Fitting a minibinder to a DUF1801 protein

The surface this binder covers is a patch of loops and short strands, where tyrosines and a methionine lie among lysines and arginines. It belongs to a DUF1801 domain-containing protein from Anaerolineae, and the 64-residue minibinder meets it mainly with a helix, a loop and a strand.

Target sequence: MSEKTQEVDEYLENLAPERQAALAKLRSLVFEVTPDAVETMKYRMPTYEYGDGVLCAFASQKHYMSLYMDTDIVEKHREELTGLSIGKSCIRFKKMDQLPLDTIKRMLEETAQMRRSAV

Starting binder: PPVYTEEEVEQFWDLVDELNDEVEEEGLGEEAYAEVFLDEDGMYVIDPRTGRRYTFADFQRLPA

A model of the two together, with the target as the first chain:
Amino acid sequence: MSEKTQEVDEYLENLAPERQAALAKLRSLVFEVTPDAVETMKYRMPTYEYGDGVLCAFASQKHYMSLYMDTDIVEKHREELTGLSIGKSCIRFKKMDQLPLDTIKRMLEETAQMRRSAV
Amino acid sequence: PPVYTEEEVEQFWDLVDELNDEVEEEGLGEEAYAEVFLDEDGMYVIDPRTGRRYTFADFQRLPA
Repeated sequence: MSEKTQEVDEYLENLAPERQAALAKLRSLVFEVTPDAVETMKYRMPTYEYGDGVLCAFASQKHYMSLYMDTDIVEKHREELTGLSIGKSCIRFKKMDQLPLDTIKRMLEETAQMRRSAV
Repeated sequence: PPVYTEEEVEQFWDLVDELNDEVEEEGLGEEAYAEVFLDEDGMYVIDPRTGRRYTFADFQRLPA
């Protein structure tokens, strides 16, 4: 049963309003793409699992908000994420309007397919 | 995947904050921020300035 958890609700409620809104939007996007995703609080971060692995995790960190995704998926879409601070698995942003949500949605869809079809 | 205590996770994020504070103080741009990884090997960070990898075992055996 894939449901929003109280632990993540409390995590979001303790954030400044702008960050709360941004991460709540990402949370909603995860469930839009993968209704069966399992939401937990791992490593003090909202973490989403599906199939045989992690779809993503996100956090409010001291200097930025971050979205963590599969390294191969991040690399595949790197050119679509220009203007952001992007590591190998981390997409860093300070405001929600910096994220190209249609690209993020596609990345989540591809990750979900990978987790469903893994050999 | 490893199970970490709350203290271990807190120490890990403190390290990430410390590394990133150094990046800010040195004016190095955001591409120098610590790289956090969450995979089947657990949680670890790579400092892109040096290439050094930090794991919880490194904290337990070596001074920071």

All structures and binding effects here are computed predictions, with nothing measured. Each trial mutates the best design so far, called the reference. Mutated residues always belong to the binder, and the partners they touch belong to the target.

The first trial is Asn20Phe + Asp21His + Tyr33Lys + Met43Phe. Asn20 hydrogen-bonds to the target's Tyr64, Asp21 pairs with Lys62 and His63, Tyr33 rests against His63, Tyr64 and Arg92, and Met43 touches Tyr43. Predicted binding is reduced, and no reliable pose emerges. Losing Asp21's negative charge beside a lysine is one possible cause.

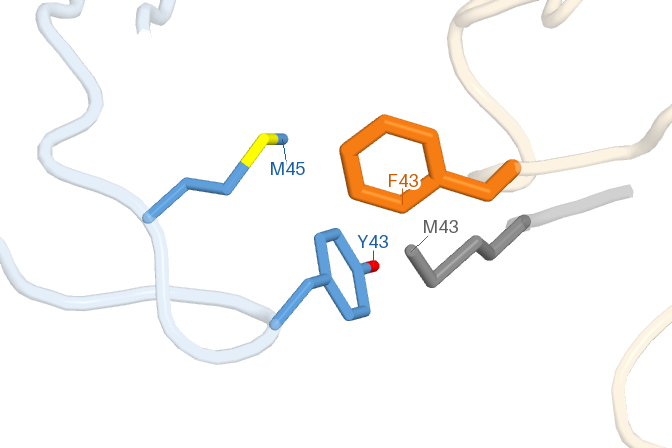
Met43Phe laid onto the reference pose near Tyr43 and Met45, with the old side chain gray, the new one orange and target residues blue. In every panel, a dashed line is a polar contact in that particular model; the discussion ignores those that don't recur across predictions.

Next comes Val9Glu + Glu24Pro + Glu30Asn + Tyr33Val. Val9 contacts Tyr43 and Arg44, Glu24 touches His63, Glu30 forms a salt bridge with Lys94, and Tyr33 lies against Arg92 and its neighbors. Predicted binding is greatly reduced, leaving the pose uncertain. Proline may disrupt the first helix, though any of the four could contribute.

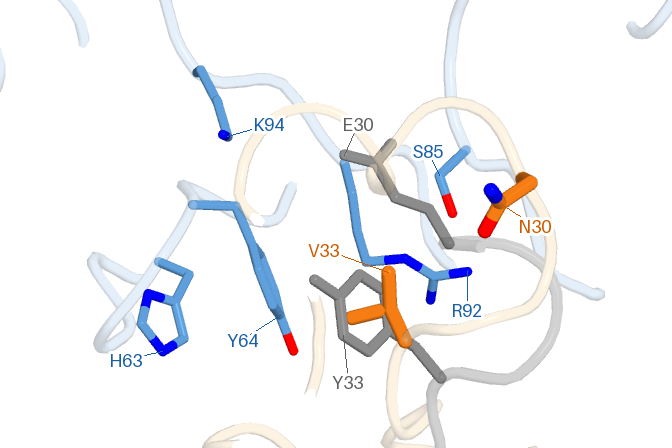
Tyr33Val and Glu30Asn beside the target's His63, Tyr64, Arg92 and Lys94.

Asn20Leu + Tyr33Glu + Ala34Glu changes two partners of the target's Tyr64, along with an alanine whose backbone bonds to Arg92. The result is a large reduction in predicted binding, with no dependable pose. Extra negative charge near an arginine apparently cannot make up for the other changes.

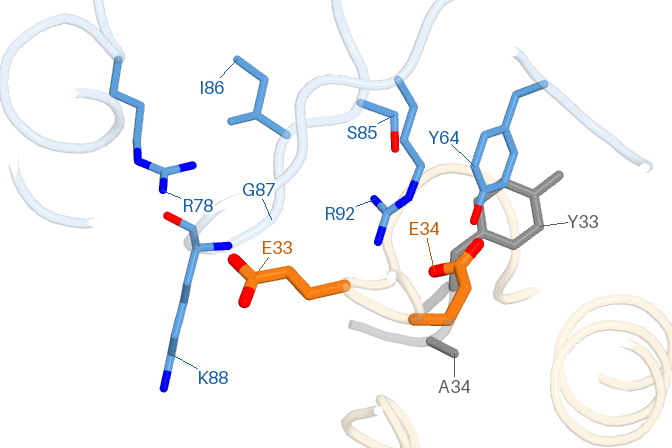
Tyr33Glu and Ala34Glu laid onto the reference pose near the target's Tyr64 and Arg92.

Leu38Ala shortens a residue in the binder's first strand that packs against Tyr43 and Met45. Predicted binding is essentially unchanged, and the reference stays. Alanine keeps Tyr43 but loses Met45, suggesting that leucine's full length is dispensable.

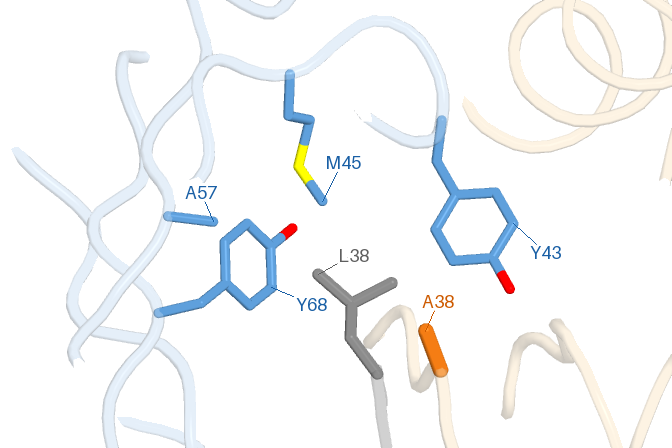
Leu38Ala with the target's Tyr43, Met45, Ala57 and Tyr68.

Asn20Leu + Tyr33Arg + Glu35Leu again alters both partners of Tyr64, plus Glu35, which touches Gly87 and hydrogen-bonds to the backbone of Lys88. Predicted binding is sharply reduced, and the binder cannot be placed reliably. Leucine side chains cannot make either hydrogen bond, and the new arginine may repel the target's Arg92.

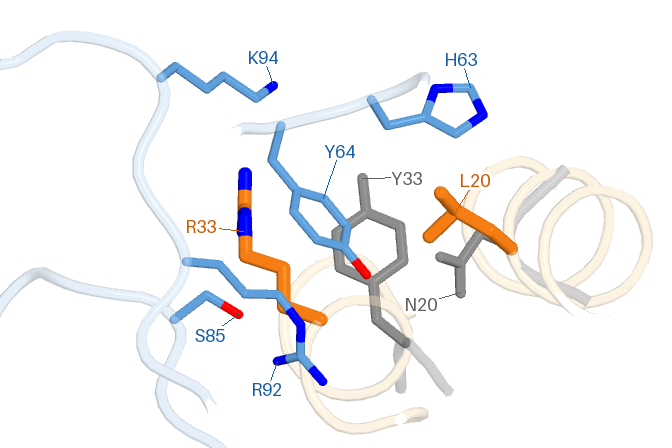
Tyr33Arg and Asn20Leu laid onto the reference pose near the target's His63, Tyr64 and Arg92.

In Asp17Tyr + Asp21Asn + Ala34Arg, both aspartates originally touch Lys62, while Ala34 bonds to Arg92. A large reduction in predicted binding follows, without a trustworthy pose. Removing two acids and adding a base probably suits this positively charged surface poorly.

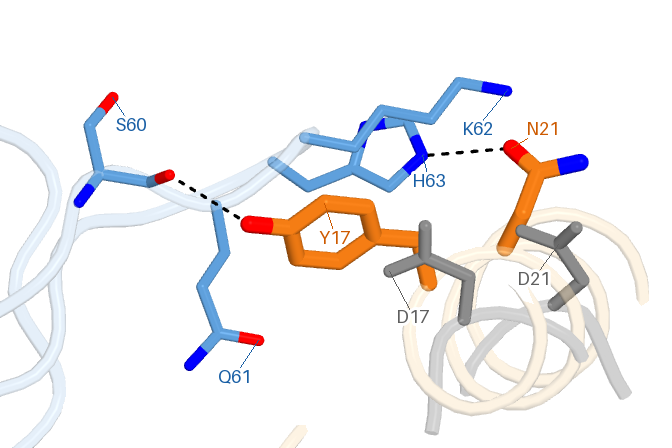
Asp17Tyr and Asp21Asn near the target's Gln61, Lys62 and His63.

Glu30Leu + Ala34Leu + Glu35Gln + Val36Phe spans the binder's central loop and first strand. The old residues contact Lys94, Arg92, Lys88 and Tyr68, respectively. Predicted binding is much reduced, and the pose is unresolved. Added bulk could crowd the strand, and two more acids are gone.

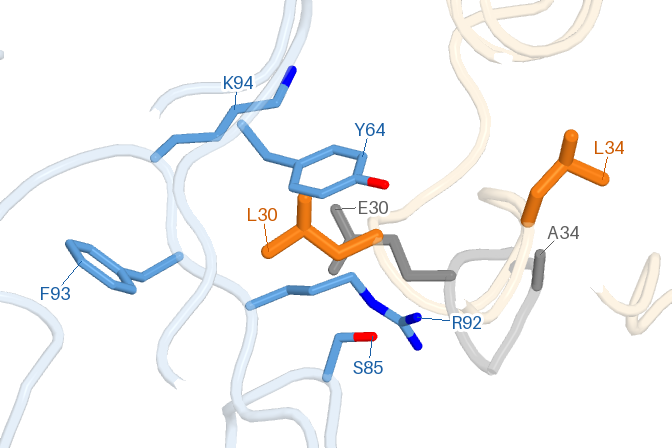
Glu30Leu and Ala34Leu near the target's Ser85, Arg92 and Lys94.

Asn20Asp changes only the helix residue that hydrogen-bonds to Tyr64. Predicted binding is improved, making this the reference. Aspartate keeps the bond and also packs against the tyrosine, although the binder's Glu30 loses its salt bridge to Lys94. A carboxylate of nearly the same shape is plausibly a better acceptor for the tyrosine hydroxyl.

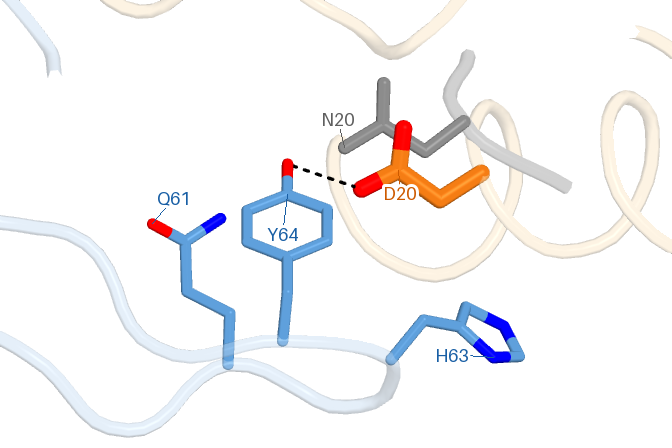
Asn20Asp with the target's Gln61, His63 and Tyr64.

Glu6Val + Asp17Tyr + Asp20Glu + Glu35Gln follows. Glu6 has no steady partner, and the others contact Lys62, Tyr64 and the Lys88 backbone, respectively. Predicted binding is strongly reduced, with no clear pose. Glutamate may be too long at position 20, but three acids also disappear.

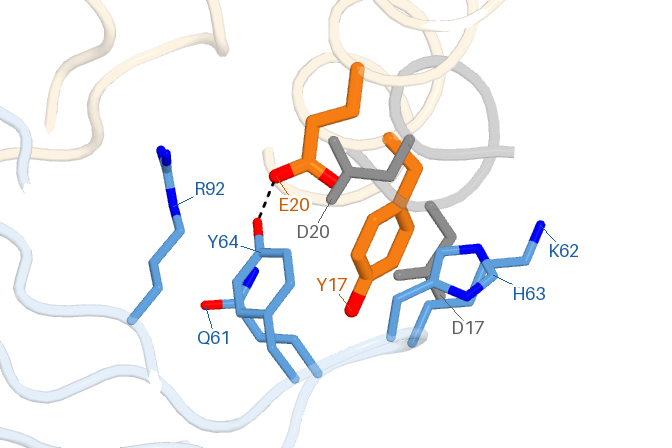
Asp20Glu and Asp17Tyr near the target's Lys62, His63 and Tyr64.

Glu8Gln + Glu24Ile + Glu35Asp changes one residue without steady contacts, one touching His63 and one bonded to the Lys88 backbone. Predicted binding is about unchanged, so none is kept. Ile24 and Asp35 preserve their predecessors' contacts, which may explain the tie. Elsewhere, the binder's Met43 gains the target's Met45, while Tyr33 loses His63.

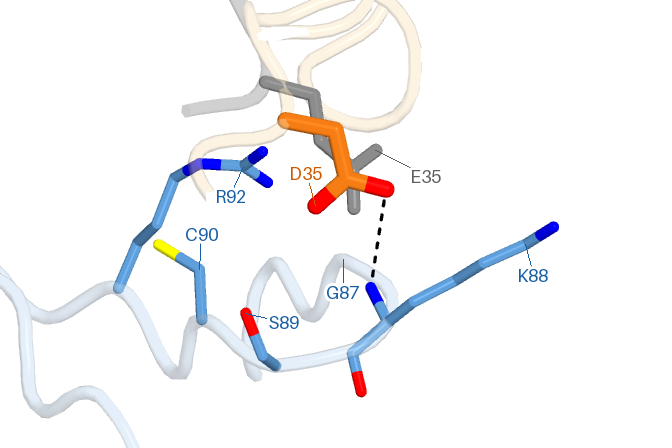
Glu35Asp beside the target's Gly87, Lys88 and Ser89.

Tyr4Phe + Trp13Phe + Tyr33Pro + Leu38Met alters three residues that contact the target's Tyr43, plus Tyr33 beside Arg92. Trp13 hydrogen-bonds to the Tyr43 backbone and packs against Met45 and Gln61. Predicted binding is heavily reduced, and no convincing pose remains. Phenylalanine lacks tryptophan's hydrogen-bonding ring nitrogen, and proline may distort the loop.

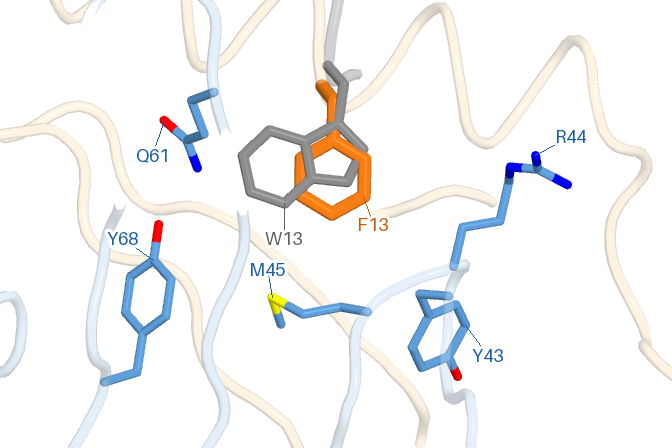
Trp13Phe among the target's Tyr43, Met45, Gln61 and Tyr68.

Pro1Ser + Glu10Ile + Asp39Glu + Asp41Asn works at the margins: Glu10 grazes Arg44, and the rest have no lasting contacts. This set improves predicted binding and is carried forward. Ile10 now packs against Arg44, and the binder's Glu6 gains a salt bridge to it. The arginine may benefit from a nonpolar neighbor along its stem and an acid at its tip, though no mutation is tested alone.

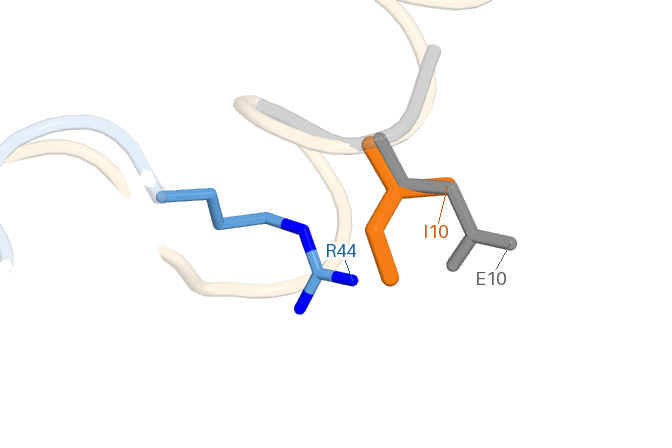
Glu10Ile beside the target's Arg44.

Asp17Gln + Glu24Ile + Glu35Asp + Leu38Val changes residues touching Lys62, His63, the Lys88 backbone and the Met45/Tyr68 pair, respectively. Predicted binding is improved, and all four join the reference. Their contacts survive, and Val38 also reaches Tyr43. The binder's Trp13 trades Gln61 for Tyr68, while Phe37 gains Thr71 and Ser89. Shorter side chains may let the strand settle closer. Ile24 and Asp35 were part of an earlier tie, so the gain may depend on the other two or on the combination.

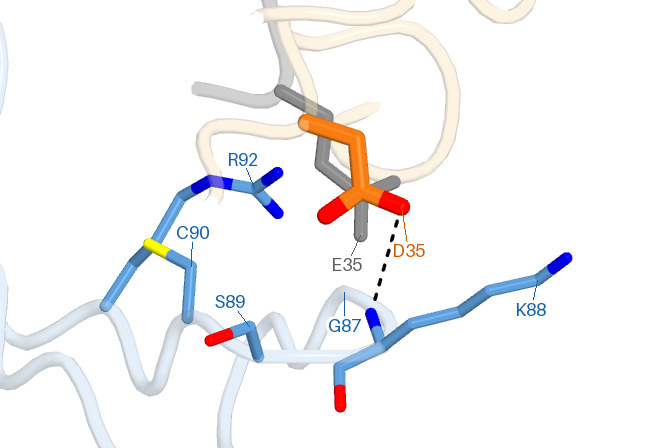
Glu35Asp with the target's Gly87, Lys88 and Ser89.

Phe56Tyr adds a hydroxyl to a ring in the binder's second helix that touches Tyr43. Predicted binding is reduced. The tyrosine makes no steady target contact, perhaps because its polar tip fits poorly where phenylalanine packs.

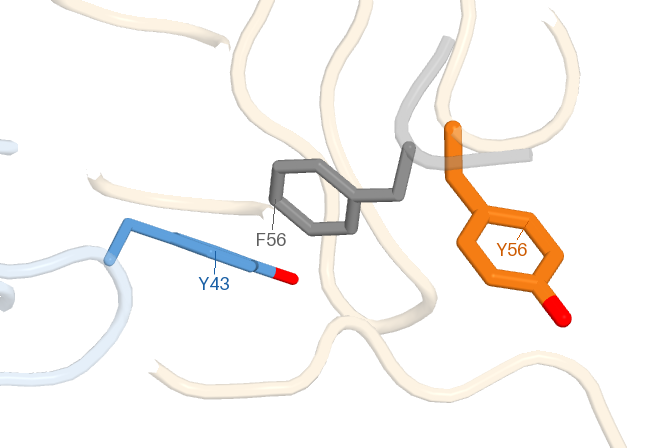
Phe56Tyr near the target's Tyr43.

Tyr33Trp + Asp35Ser + Glu40Val + Gly42Glu touches both ends of the strand and the turn beyond it. Tyr33 contacts Tyr64 and Arg92, and Asp35 bonds to the Lys88 backbone. Glu40 makes backbone hydrogen bonds to the target's Lys42 and Tyr43, and Gly42 makes one to Tyr43. Predicted binding is greatly reduced, with the pose in doubt. The turn may need glycine's flexibility, or tryptophan may be too large.

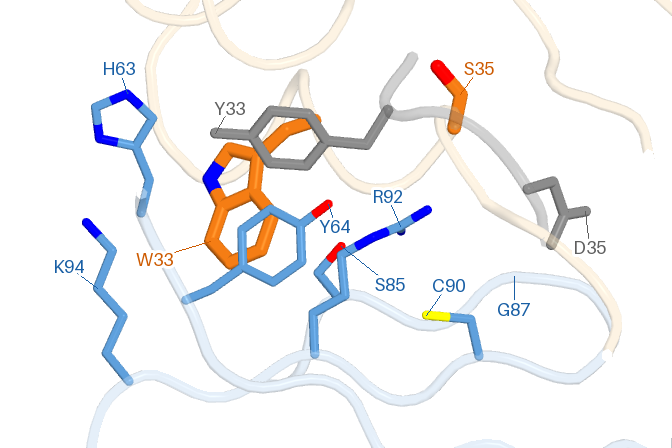
Tyr33Trp and Asp35Ser near the target's Tyr64, Gly87 and Arg92.

Glu30Lys + Tyr33Ile + Val36Ile replaces residues contacting Ser85, the Tyr64/Arg92 pair and Tyr68, respectively. Predicted binding is far reduced, and no pose can be trusted. Likely contributors are the missing aromatic ring and a new positive charge near the target's Lys94.

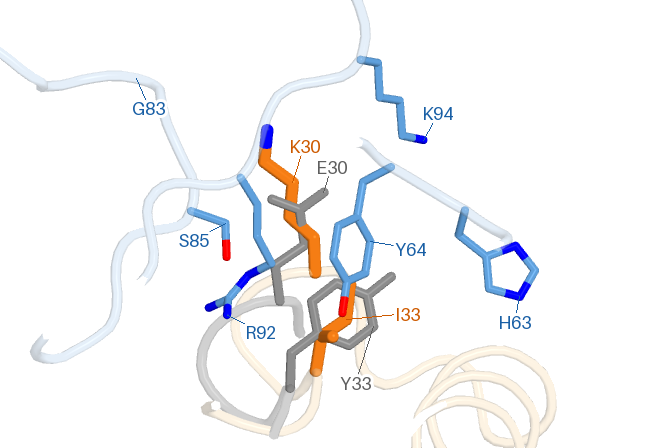
Tyr33Ile and Glu30Lys near the target's Tyr64, Ser85, Arg92 and Lys94.

Asp35Gly removes the side chain that touches Gly87 and hydrogen-bonds to the Lys88 backbone. This one mutation greatly reduces predicted binding. Glycine only brushes Arg92, the binder's Phe37 loses Thr71 and Ser89, and Trp13 swaps Tyr68 for Gln61. The acid probably anchors the strand, and glycine's flexibility may loosen it further.

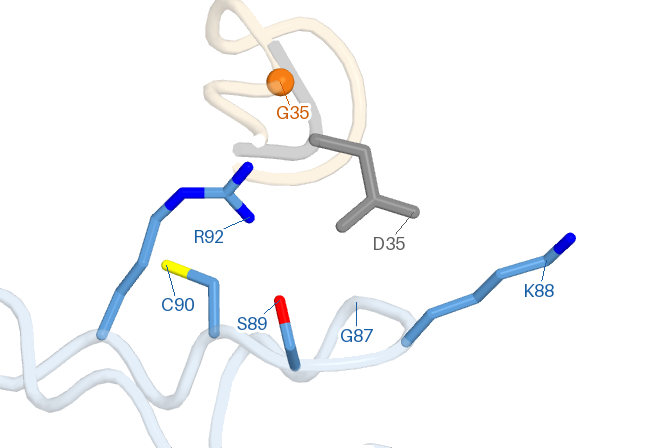
Asp35Gly beside the target's Gly87, Lys88 and Arg92.

In Glu18Gln + Glu40Leu + Arg61Lys, only Glu40 has steady contacts to begin with: its backbone bonds to Lys42 and Tyr43, while its charge sits close to the target's Glu49. Predicted binding is improved, and the set is kept. Leu40 retains the backbone bonds and packs against Glu49, Gly53 and Val54, and Trp13 regains Gln61. Replacing repulsion with nonpolar packing is the likeliest explanation, although the leucine is not tested alone.

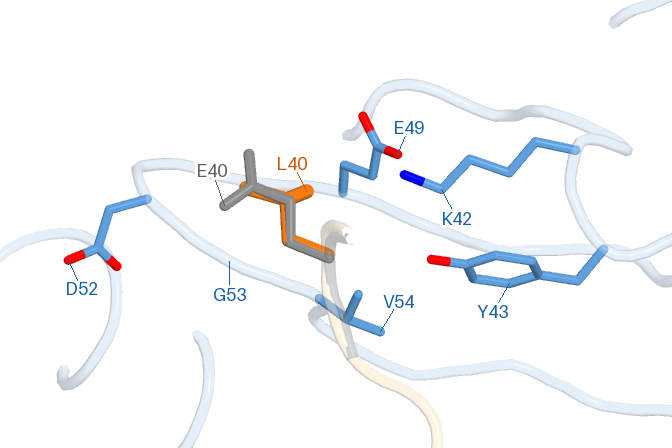
Glu40Leu with the target's Lys42, Tyr43, Glu49, Gly53 and Val54.

That design is the best overall, with a confidently modelled interface and predicted binding much improved over the start. It carries Pro1Ser + Glu10Ile + Asp17Gln + Glu18Gln + Asn20Asp + Glu24Ile + Glu35Asp + Leu38Val + Asp39Glu + Glu40Leu + Asp41Asn + Arg61Lys.

Final binder: SPVYTEEEVIQFWDLVQQLDDEVIEEGLGEEAYADVFVELNGMYVIDPRTGRRYTFADFQKLPA

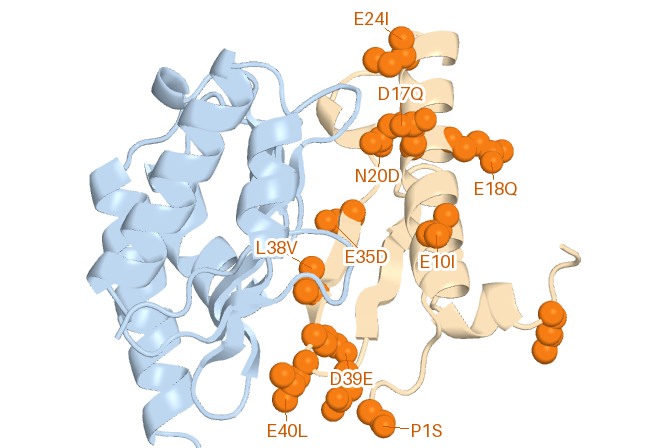
The final complex, with the target pale blue, the binder pale orange and the side chains that differ from the start as orange spheres.

The predictions favor a binder that surrounds the target's Tyr43 and Met45 with aromatic and nonpolar groups, including Trp13, a compact residue at 38 and an unmodified Phe56. They favor short acids at binder positions 20 and 35, bonding to the target's Tyr64 and Lys88 backbone. Single mutations give the clearest evidence at 20, 35 and 56. Combined mutations suggest nonpolar side chains at 10 and 40, against the target's Arg44 and Val54, while acids at 6, 21 and 30 meet Arg44, Lys62 and Lys94.

The binder's Tyr33 is worth keeping, since every variant replacing it has reduced predicted binding, though always alongside other mutations. The predictions argue against glycine at 35 and tyrosine at 56 and, more tentatively, against an acid facing the target's Glu49 or positive charge facing its Arg92 and Lys94.